# Design review: a minibinder for a LysR family regulator

The target is a DNA-binding transcriptional regulator of the LysR family from Streptosporangiaceae, possibly a single domain of the full protein.

Target sequence: MDVQQLRYFVAVAEELHFGRAAERLHVTSSPLSRRIRELERELGRELFDRRHHRVELTPFGRTFLEPARDVLARFDALPRLAAPAPQAPPAPPVVRVGATPLAPTDVLDLVLETFEKVSPGAGLPLTLEPSAGLLALMAARKLDIAVVHLPVRDPGLRALALAEYRFAVAMRPGDPLAGRAELTVGDLAGREMLLPSPKVHPLVMNGLREHLRRGGVTRLRELPHNDVVQIAAHVAHSRALALATPGTLRGRVLVESGLVLVPLDDPDLRFRLGVVWPEGAEAHGGPLAEAIAVLRDRALAP

The site takes in a helical face from T105 to E116, a strand from L126 to E129, loops around P101, K199 and N226, and a helical patch from L249 to V253.

The binder has 73 residues, with two helices joined by a loop. Its starting version cannot be placed on the target with confidence.

Starting binder: MNVDISDEELREAERQLAELERRLLQREAEVSAQGRHNDDDPIYYKLREAHDQVRFFVKISRRRLRERKAREQ

Computed backbone of the complex, before any changes:
């Protein structure tokens, strides 16, 4: 396998037409097609489906495309190392970081601290989205690394679990449960529980709701809005409980409003947070690869 | 090499953080009054991005000042 085979593959994948790719590369179609067949033979897998008078990528061809582009980009960057000393310093590296705002911030802080250590002065632009939106941005190659709820089911992404959390229950300070170090779901039976809308985290919230119902918490109210000040006022003046996540801005507002947060200790009501990045991206070296190596030492067991 | 930060620069960042938190709560209330979720509001997300960047800066700056004062003893 060589760089020219990768150039030919990428050209055909982008054009989806051997003739147009050959024109772009200033070659004829026959050598182009032959070099691609040699590559396919070496890989033991077809990259293109040539049936039906059309050229399409195979599933393997789609998987192979971005790694091939990455190899070419790194190869094409090598001649720049031979340039004379620049008259201006090189621009600092930029690592595009995504994070869910719907979880505690300690994993994001660990990630940013790790980058600060391995690449001081790197730009770390931050994009906040729910985890599903971050995965879409990763697929569009608009992020380099993202802090998301786990597990992730995208085979093109690598992941490390970095923290596991319990939910907490927010309540008025005079509530009989407020003195507890922790609660079980059974302790909540018969109480009204305020939950966020399922639209926020459908997978996590549906599982949570079902587990609460099985445990005897049947008076579940779904809030159409996420106004934490209104939630705090409702809980403060009633016997209602609210689900909370300690270590978030919303959790802090609940505490600052005078509410008590008591952890919910149930093994089935935990969630994981971690980082995801594109498969193969750490092979490029640089700040991302160094940070992932540091974070791997902090990873939770699968 | 550590980058030194003054007590005044840290206090300025802390004031900015408090302002961003107030703006976030105000924007959350505005979105709620419109019958919408924060998830659908680009302004809320931009405020959260700015907030998290300043919060991280404050956290790191406090740590560095604490470490510097410990070395001076």
């Amino acid at each position: 396998m060589d760089v020219q085979q990768l150039r030919y593959f990428v050209a055909v994948a982008e054009e989806l037409h051997f003739g147009r790719a050959a024109e772009r590369l200033h070659v004829t179609s026959s050598p182009l097609s032959r070099r691609i067949r040699e590559l396919e033979r070496e890989l033991g897998r077809e990259l293109f489906d040539r049936r039906h008078h059309r050229v399409e990528l195979t599933p393997f061809g789609r998987t192979f495309l971005e790694p091939a582009r990455d190899v070419l980009a790194r190869f094409d960057a090598l001649p720049r190392l031979a340039a004379p000393a620049p008259q201006a310093p090189p621009a600092p590296p930029v690592v595009r970081v995504g994070a869910t705002p719907l979880a505690p911030t300690d994993v994001l802080d660990l990630v940013l601290e790790t980058f600060e250590k391995v690449s001081p002065g790197a730009g770390l632009p931050l994009t906040l989205e729910p985890s599903a939106g971050l995965l879409a941005l990763m697929a569009a190659r608009k992020l380099d690394i993202a802090v998301v709820h786990l597990p992730v089911r995208d085979p093109g992404l690598r992941a490390l679990a970095l923290a596991e959390y319990r939910f907490a229950v927010a309540m008025r300070p005079g509530d009989p449960l407020a003195g507890r170090a922790e609660l079980t779901v059974g302790d909540l039976a018969g109480r009204e529980m305020l939950l966020p809308s399922p639209k926020v985290h459908p997978l996590v919230m549906n599982g949570l709701r079902e587990h609460l119902r099985r445990g005897g918490v049947t008076r579940l109210r779904e809030l159409p809005h996420n106004d934490v000040v209104q939630i705090a006022a409702h809980v403060a003046h009633s016997r209602a409980l609210a689900l909370a996540t300690p270590g978030t801005l919303r959790g802090r507002v609940l505490v600052e409003s005078g509410l008590v947060l008591v952890p919910l200790d149930d093994p089935d009501l935990r969630f994981r947070l971690g980082v995801v990045w594109p498969e193969g991206a750490e092979a490029h070296g640089g700040p991302l690869a160094e940070a992932i190596a540091v974070l791997r030492d902090r990873a939770l067991a699968p | 090499m550590n980058v030194d930060i003054s007590d005044e620069e840290l206090r300025e960042a802390e004031r900015q953080l408090a302002e961003l938190e107030r703006r976030l709560l105000q924007r959350e209330a505005e979105v709620s009054a419109q019958g919408r979720h924060n998830d659908d509001d680009p302004i809320y997300y931009k405020l959260r991005e700015a907030h998290d960047q300043v919060r991280f800066f404050v956290k790191i700056s406090r740590r560095r000042l604490r470490e510097r004062k410990a070395r001076e003893q």

Every structure and outcome here is computed by structure prediction, and nothing is measured in the lab. Each round is compared with the parent sequence, meaning the best design up to that point. All changes are made in the binder.

## Round 1: R55I

The predicted grip of the R55I variant on the target loosens. The change replaces a long, positive side chain in binder helix 2 with a branched hydrophobic one. Neither version has a reliable placement, so contacts cannot explain the result. R55 stays.

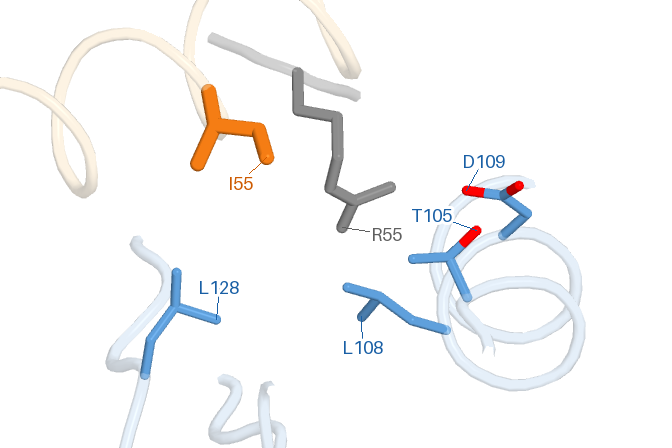
R55I, with the old side chain in gray, the new one in orange, and target residues T105, L108, D109 and L128 in blue. In every panel, a dashed line is a polar contact in that particular model; the discussion ignores those that don't recur across predictions.

## Round 2: V3F

Checked in silico, V3F looks like an upgrade. The binder now settles into a defined position, with F3 in its N-terminal loop lying against target E116. An aromatic ring can cover more of the glutamate's carbon stem than valine can, which may help anchor this end of the binder. V3F is carried forward.

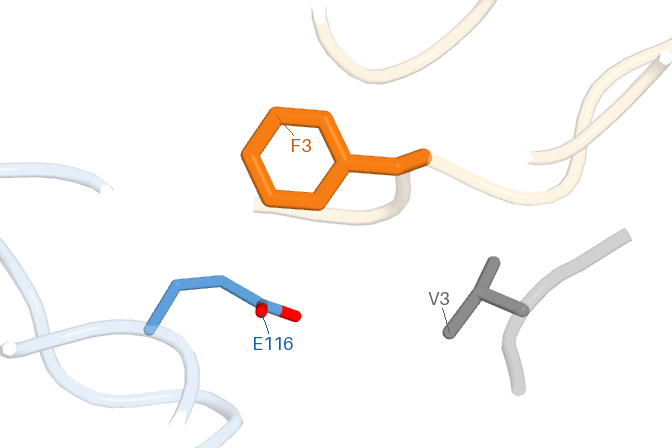
V3F beside target E116, with the old binder laid onto the new pose.

## Round 3: L25R

Predicted affinity for the target after L25R is sharply reduced. In the parent sequence, L25 in helix 1 rests on target V253, whereas the arginine variant has no dependable placement. The likely cause is a charge forced into a hydrophobic contact, where it must shed water for little return. L25 stays.

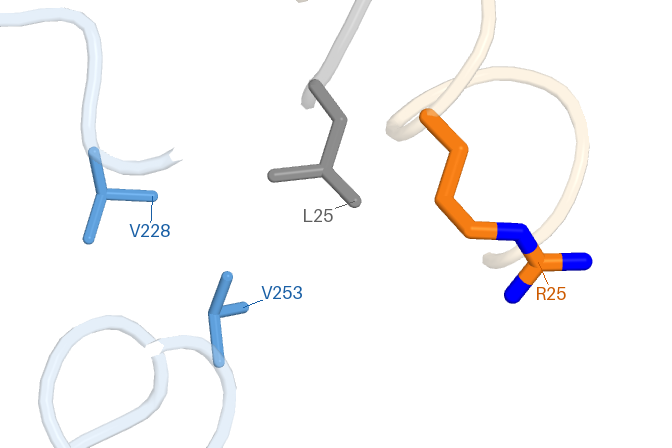
L25R with target residues V228 and V253.

## Round 4: Q53M

Carrying Q53M, the binder is predicted to bind more strongly than the parent sequence. Both side chains reach from helix 2 to target L126, but nonpolar methionine plausibly suits that leucine better than an amide does.

Binder E49 also gains contact with target L126, while the salt bridges from binder K59 to target E113 and binder R64 to target E116 disappear. Q53M is carried forward despite those losses.

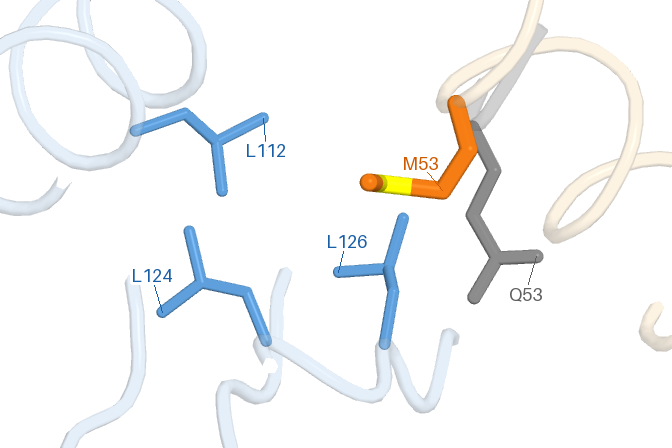
Q53M with target residues L112, L124 and L126.

## Round 5: M53W

The computed effect of M53W is unfavorable for binding. Tryptophan meets target L112 and L124 but gives up methionine's contact with L126. The large, rigid ring seems to fit between the target's helix and strand less well than a flexible chain. M53 stays.

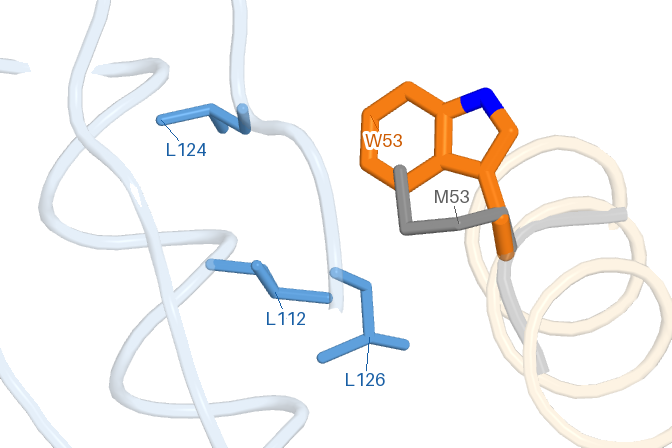
M53W with target residues L112, L124 and L126.

## Round 6: E49R

As far as predicted binding goes, E49R is detrimental. E49, in binder helix 2, lies along target L126, T127 and L128 and hydrogen bonds to the L128 backbone. Arginine still touches the leucines but loses T127 and the hydrogen bond.

A carboxylate can accept a bond from a backbone NH and arginine's side chain cannot, which may explain the drop. A new contact between binder R48 and target L128 does not compensate, and E49 stays.

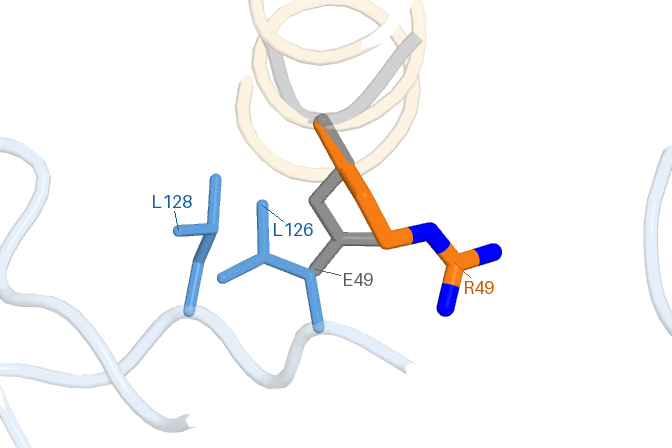
E49R with target L126 and L128, the old binder laid onto the new pose.

## Round 7: R36K

The modelled grip of the R36K variant neither tightens nor loosens appreciably. From the binder's connecting loop, either side chain only grazes target H225. The charge is conserved and there appears to be little contact to disturb. The parent sequence keeps R36.

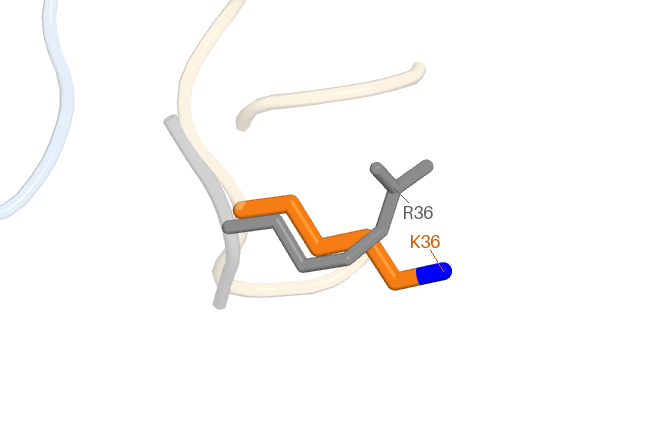
R36K, with no target residue close enough to draw.

## Round 8: L24I

Checked in silico, L24I looks like a large upgrade. L24 in binder helix 1 scarcely reaches target L249, whereas isoleucine sits against it. On the other helix, binder D52 gains contact with target L108.

The two side chains are isomers, so the gain probably comes from shape: branching nearer the backbone may let the binder seat more snugly. L24I is carried forward.

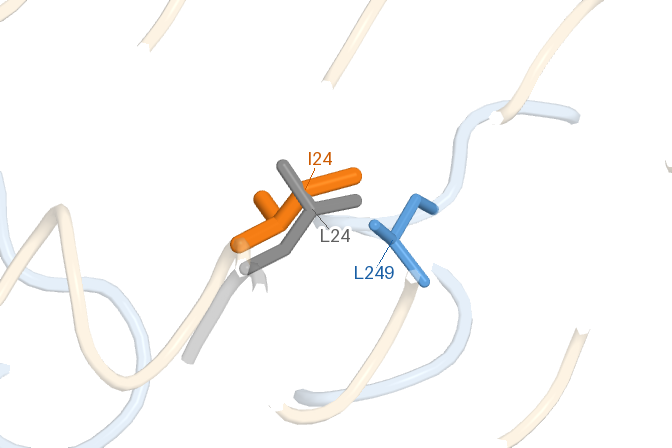
L24I beside target L249.

## Round 9: F3Y and E49L

Predicted affinity after F3Y and E49L is greatly reduced, and the binder's placement becomes uncertain. F3Y adds a hydroxyl to the ring that rests on target E116. E49L removes the carboxylate that bonds to the backbone of target L128.

Round 6 makes E49L a reasonable suspect, but neither change is tested alone. Both are dropped.

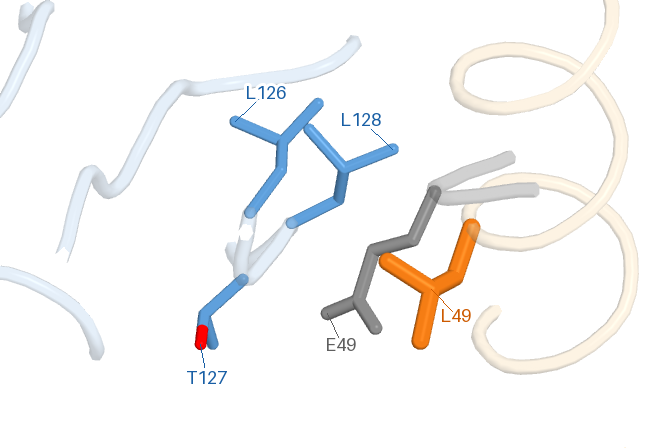
E49L with target residues L126, T127 and L128.

## Round 10: D39L and I60M

With D39L and I60M, the binder is expected to bind more strongly than the parent sequence. In the connecting loop, D39 only brushes target K199 and V200, while leucine nestles against L102 and V200, a natural hydrophobic match. In helix 2, methionine keeps isoleucine's contact with target E113.

Binder N38 now touches and hydrogen bonds to target N226, and the backbone of binder M1 bonds to target E116. The contacts suggest a better seated loop, though the credit cannot be divided between the changes. Both are carried forward.

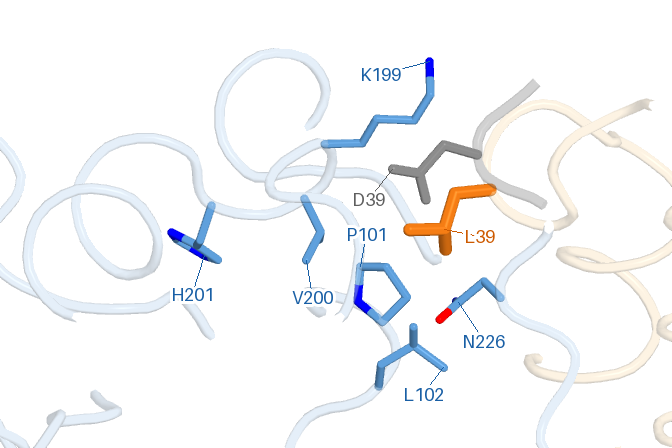
D39L with target residues P101, L102, K199, V200, H201 and N226.

## Round 11: D7E

The computed effect of D7E is essentially neutral for binding. At this position in binder helix 1, neither acid makes a lasting contact with the target, so the extra methylene presumably has nothing to reach. D7 stays.

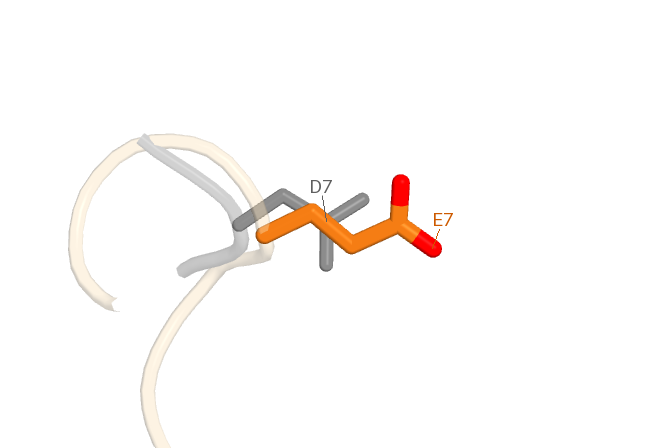
D7E, with no target residue near enough to show.

## Round 12: E21I and F56K

For predicted binding, E21I with F56K is severely detrimental. In the parent sequence, E21 in helix 1 touches target L249 and forms a salt bridge with R252. F56 in helix 2 spreads across target D109, L112, E113 and E116.

The variant cannot be placed reliably. Isoleucine cannot form the salt bridge, and lysine, although complementary in charge to the acidic helix, lacks the ring's broad surface. Either loss or both could be responsible, and neither change is kept.

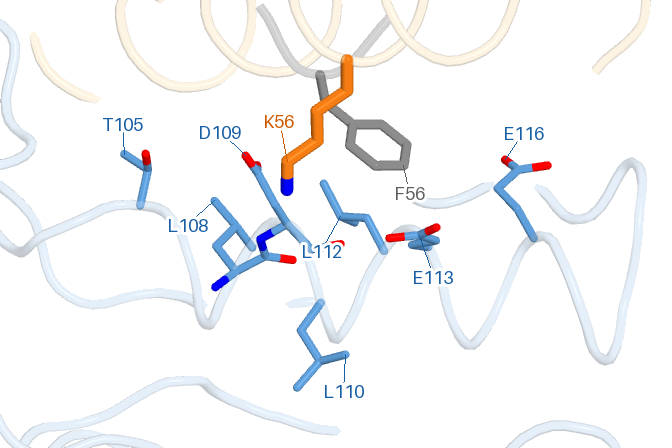
F56K, with the variant laid onto the earlier design's pose, among target residues including D109, L112, E113 and E116.

## Round 13: R36M

The predicted grip of the R36M variant stays about the same. A glancing contact with target H225 gives way to an equally faint one with P224. Together with round 7, this suggests that the charge at this binder loop position contributes little. R36 stays.

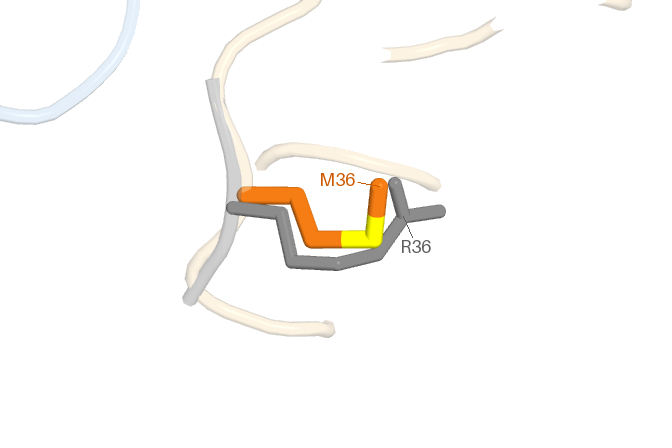
R36M, with no target residue within drawing range.

## Round 14: E49D and R63S

Checked in silico, E49D with R63S looks like a major downgrade. Both positions lie in binder helix 2. Aspartate still touches target L128 but loses L126, T127 and the backbone hydrogen bond, probably because it is too short. Serine gives up R63's salt bridge to target E113 and finds no stable contact.

Elsewhere, binder M1 loses its bond to target E116, and binder M53 parts from target L112. Binder R48 gains contact with target P101 and binder K59 pairs with target E113, but these do not offset the losses. Each change's share is unknown, and both are dropped.

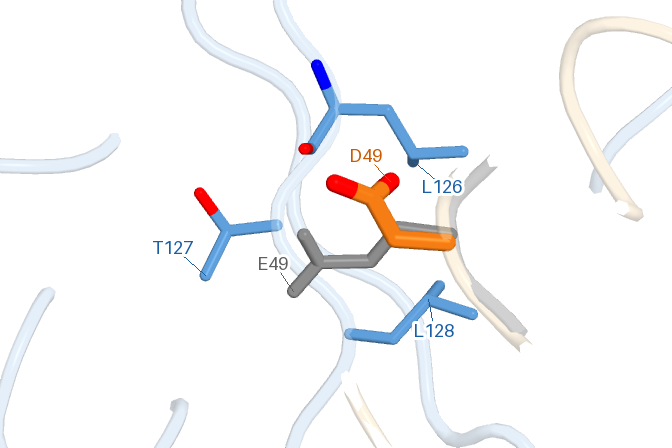
E49D with target residues L126, T127 and L128.

## The design with V3F, L24I, D39L, Q53M and I60M

The best design overall is the one from round 10. It has a confidently modelled interface and is predicted to bind far better than the start.

Final binder: MNFDISDEELREAERQLAELERRILQREAEVSAQGRHNLDDPIYYKLREAHDMVRFFVKMSRRRLRERKAREQ

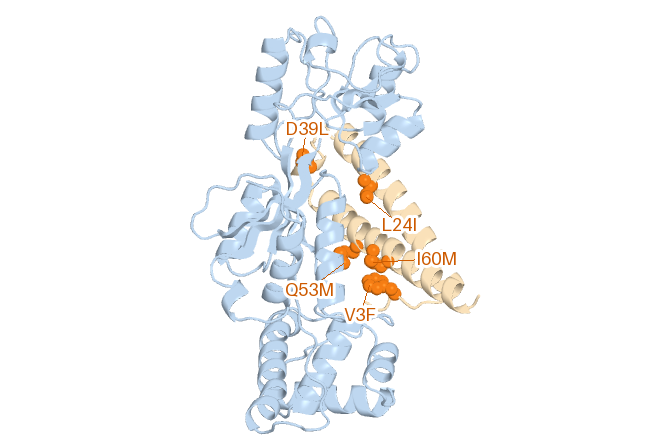
The whole final complex, with the target in pale blue, the binder in pale orange and the side chains that differ from the start as orange spheres.

## What this target wants from a binder

The predictions favor hydrophobic side chains of the right shape: binder I24 against target L249, L25 against V253, F3 against E116, and a flexible M53 between L112 and L126. Binder L39, on target L102 and V200, is favored jointly with M60.

Among polar residues, the best supported is glutamate at binder position 49, which reaches the backbone of target L128. The modelled interface also pairs binder E21 with target R252 and binder R63 with target E113, and lays F56 across the target's acidic helix, although these positions are changed only in combinations. Binder R55 pairs with target D109. Salt bridges from binder E28, D40 and K59 to target R250, K199 and D109, respectively, remain untested.

The predictions argue against arginine at binder position 25 or 49, tryptophan at 53 and isoleucine at 55. Every variant that replaces E49 fares worse. Positions 7 and 36 tolerate the changes tried but offer no predicted gain.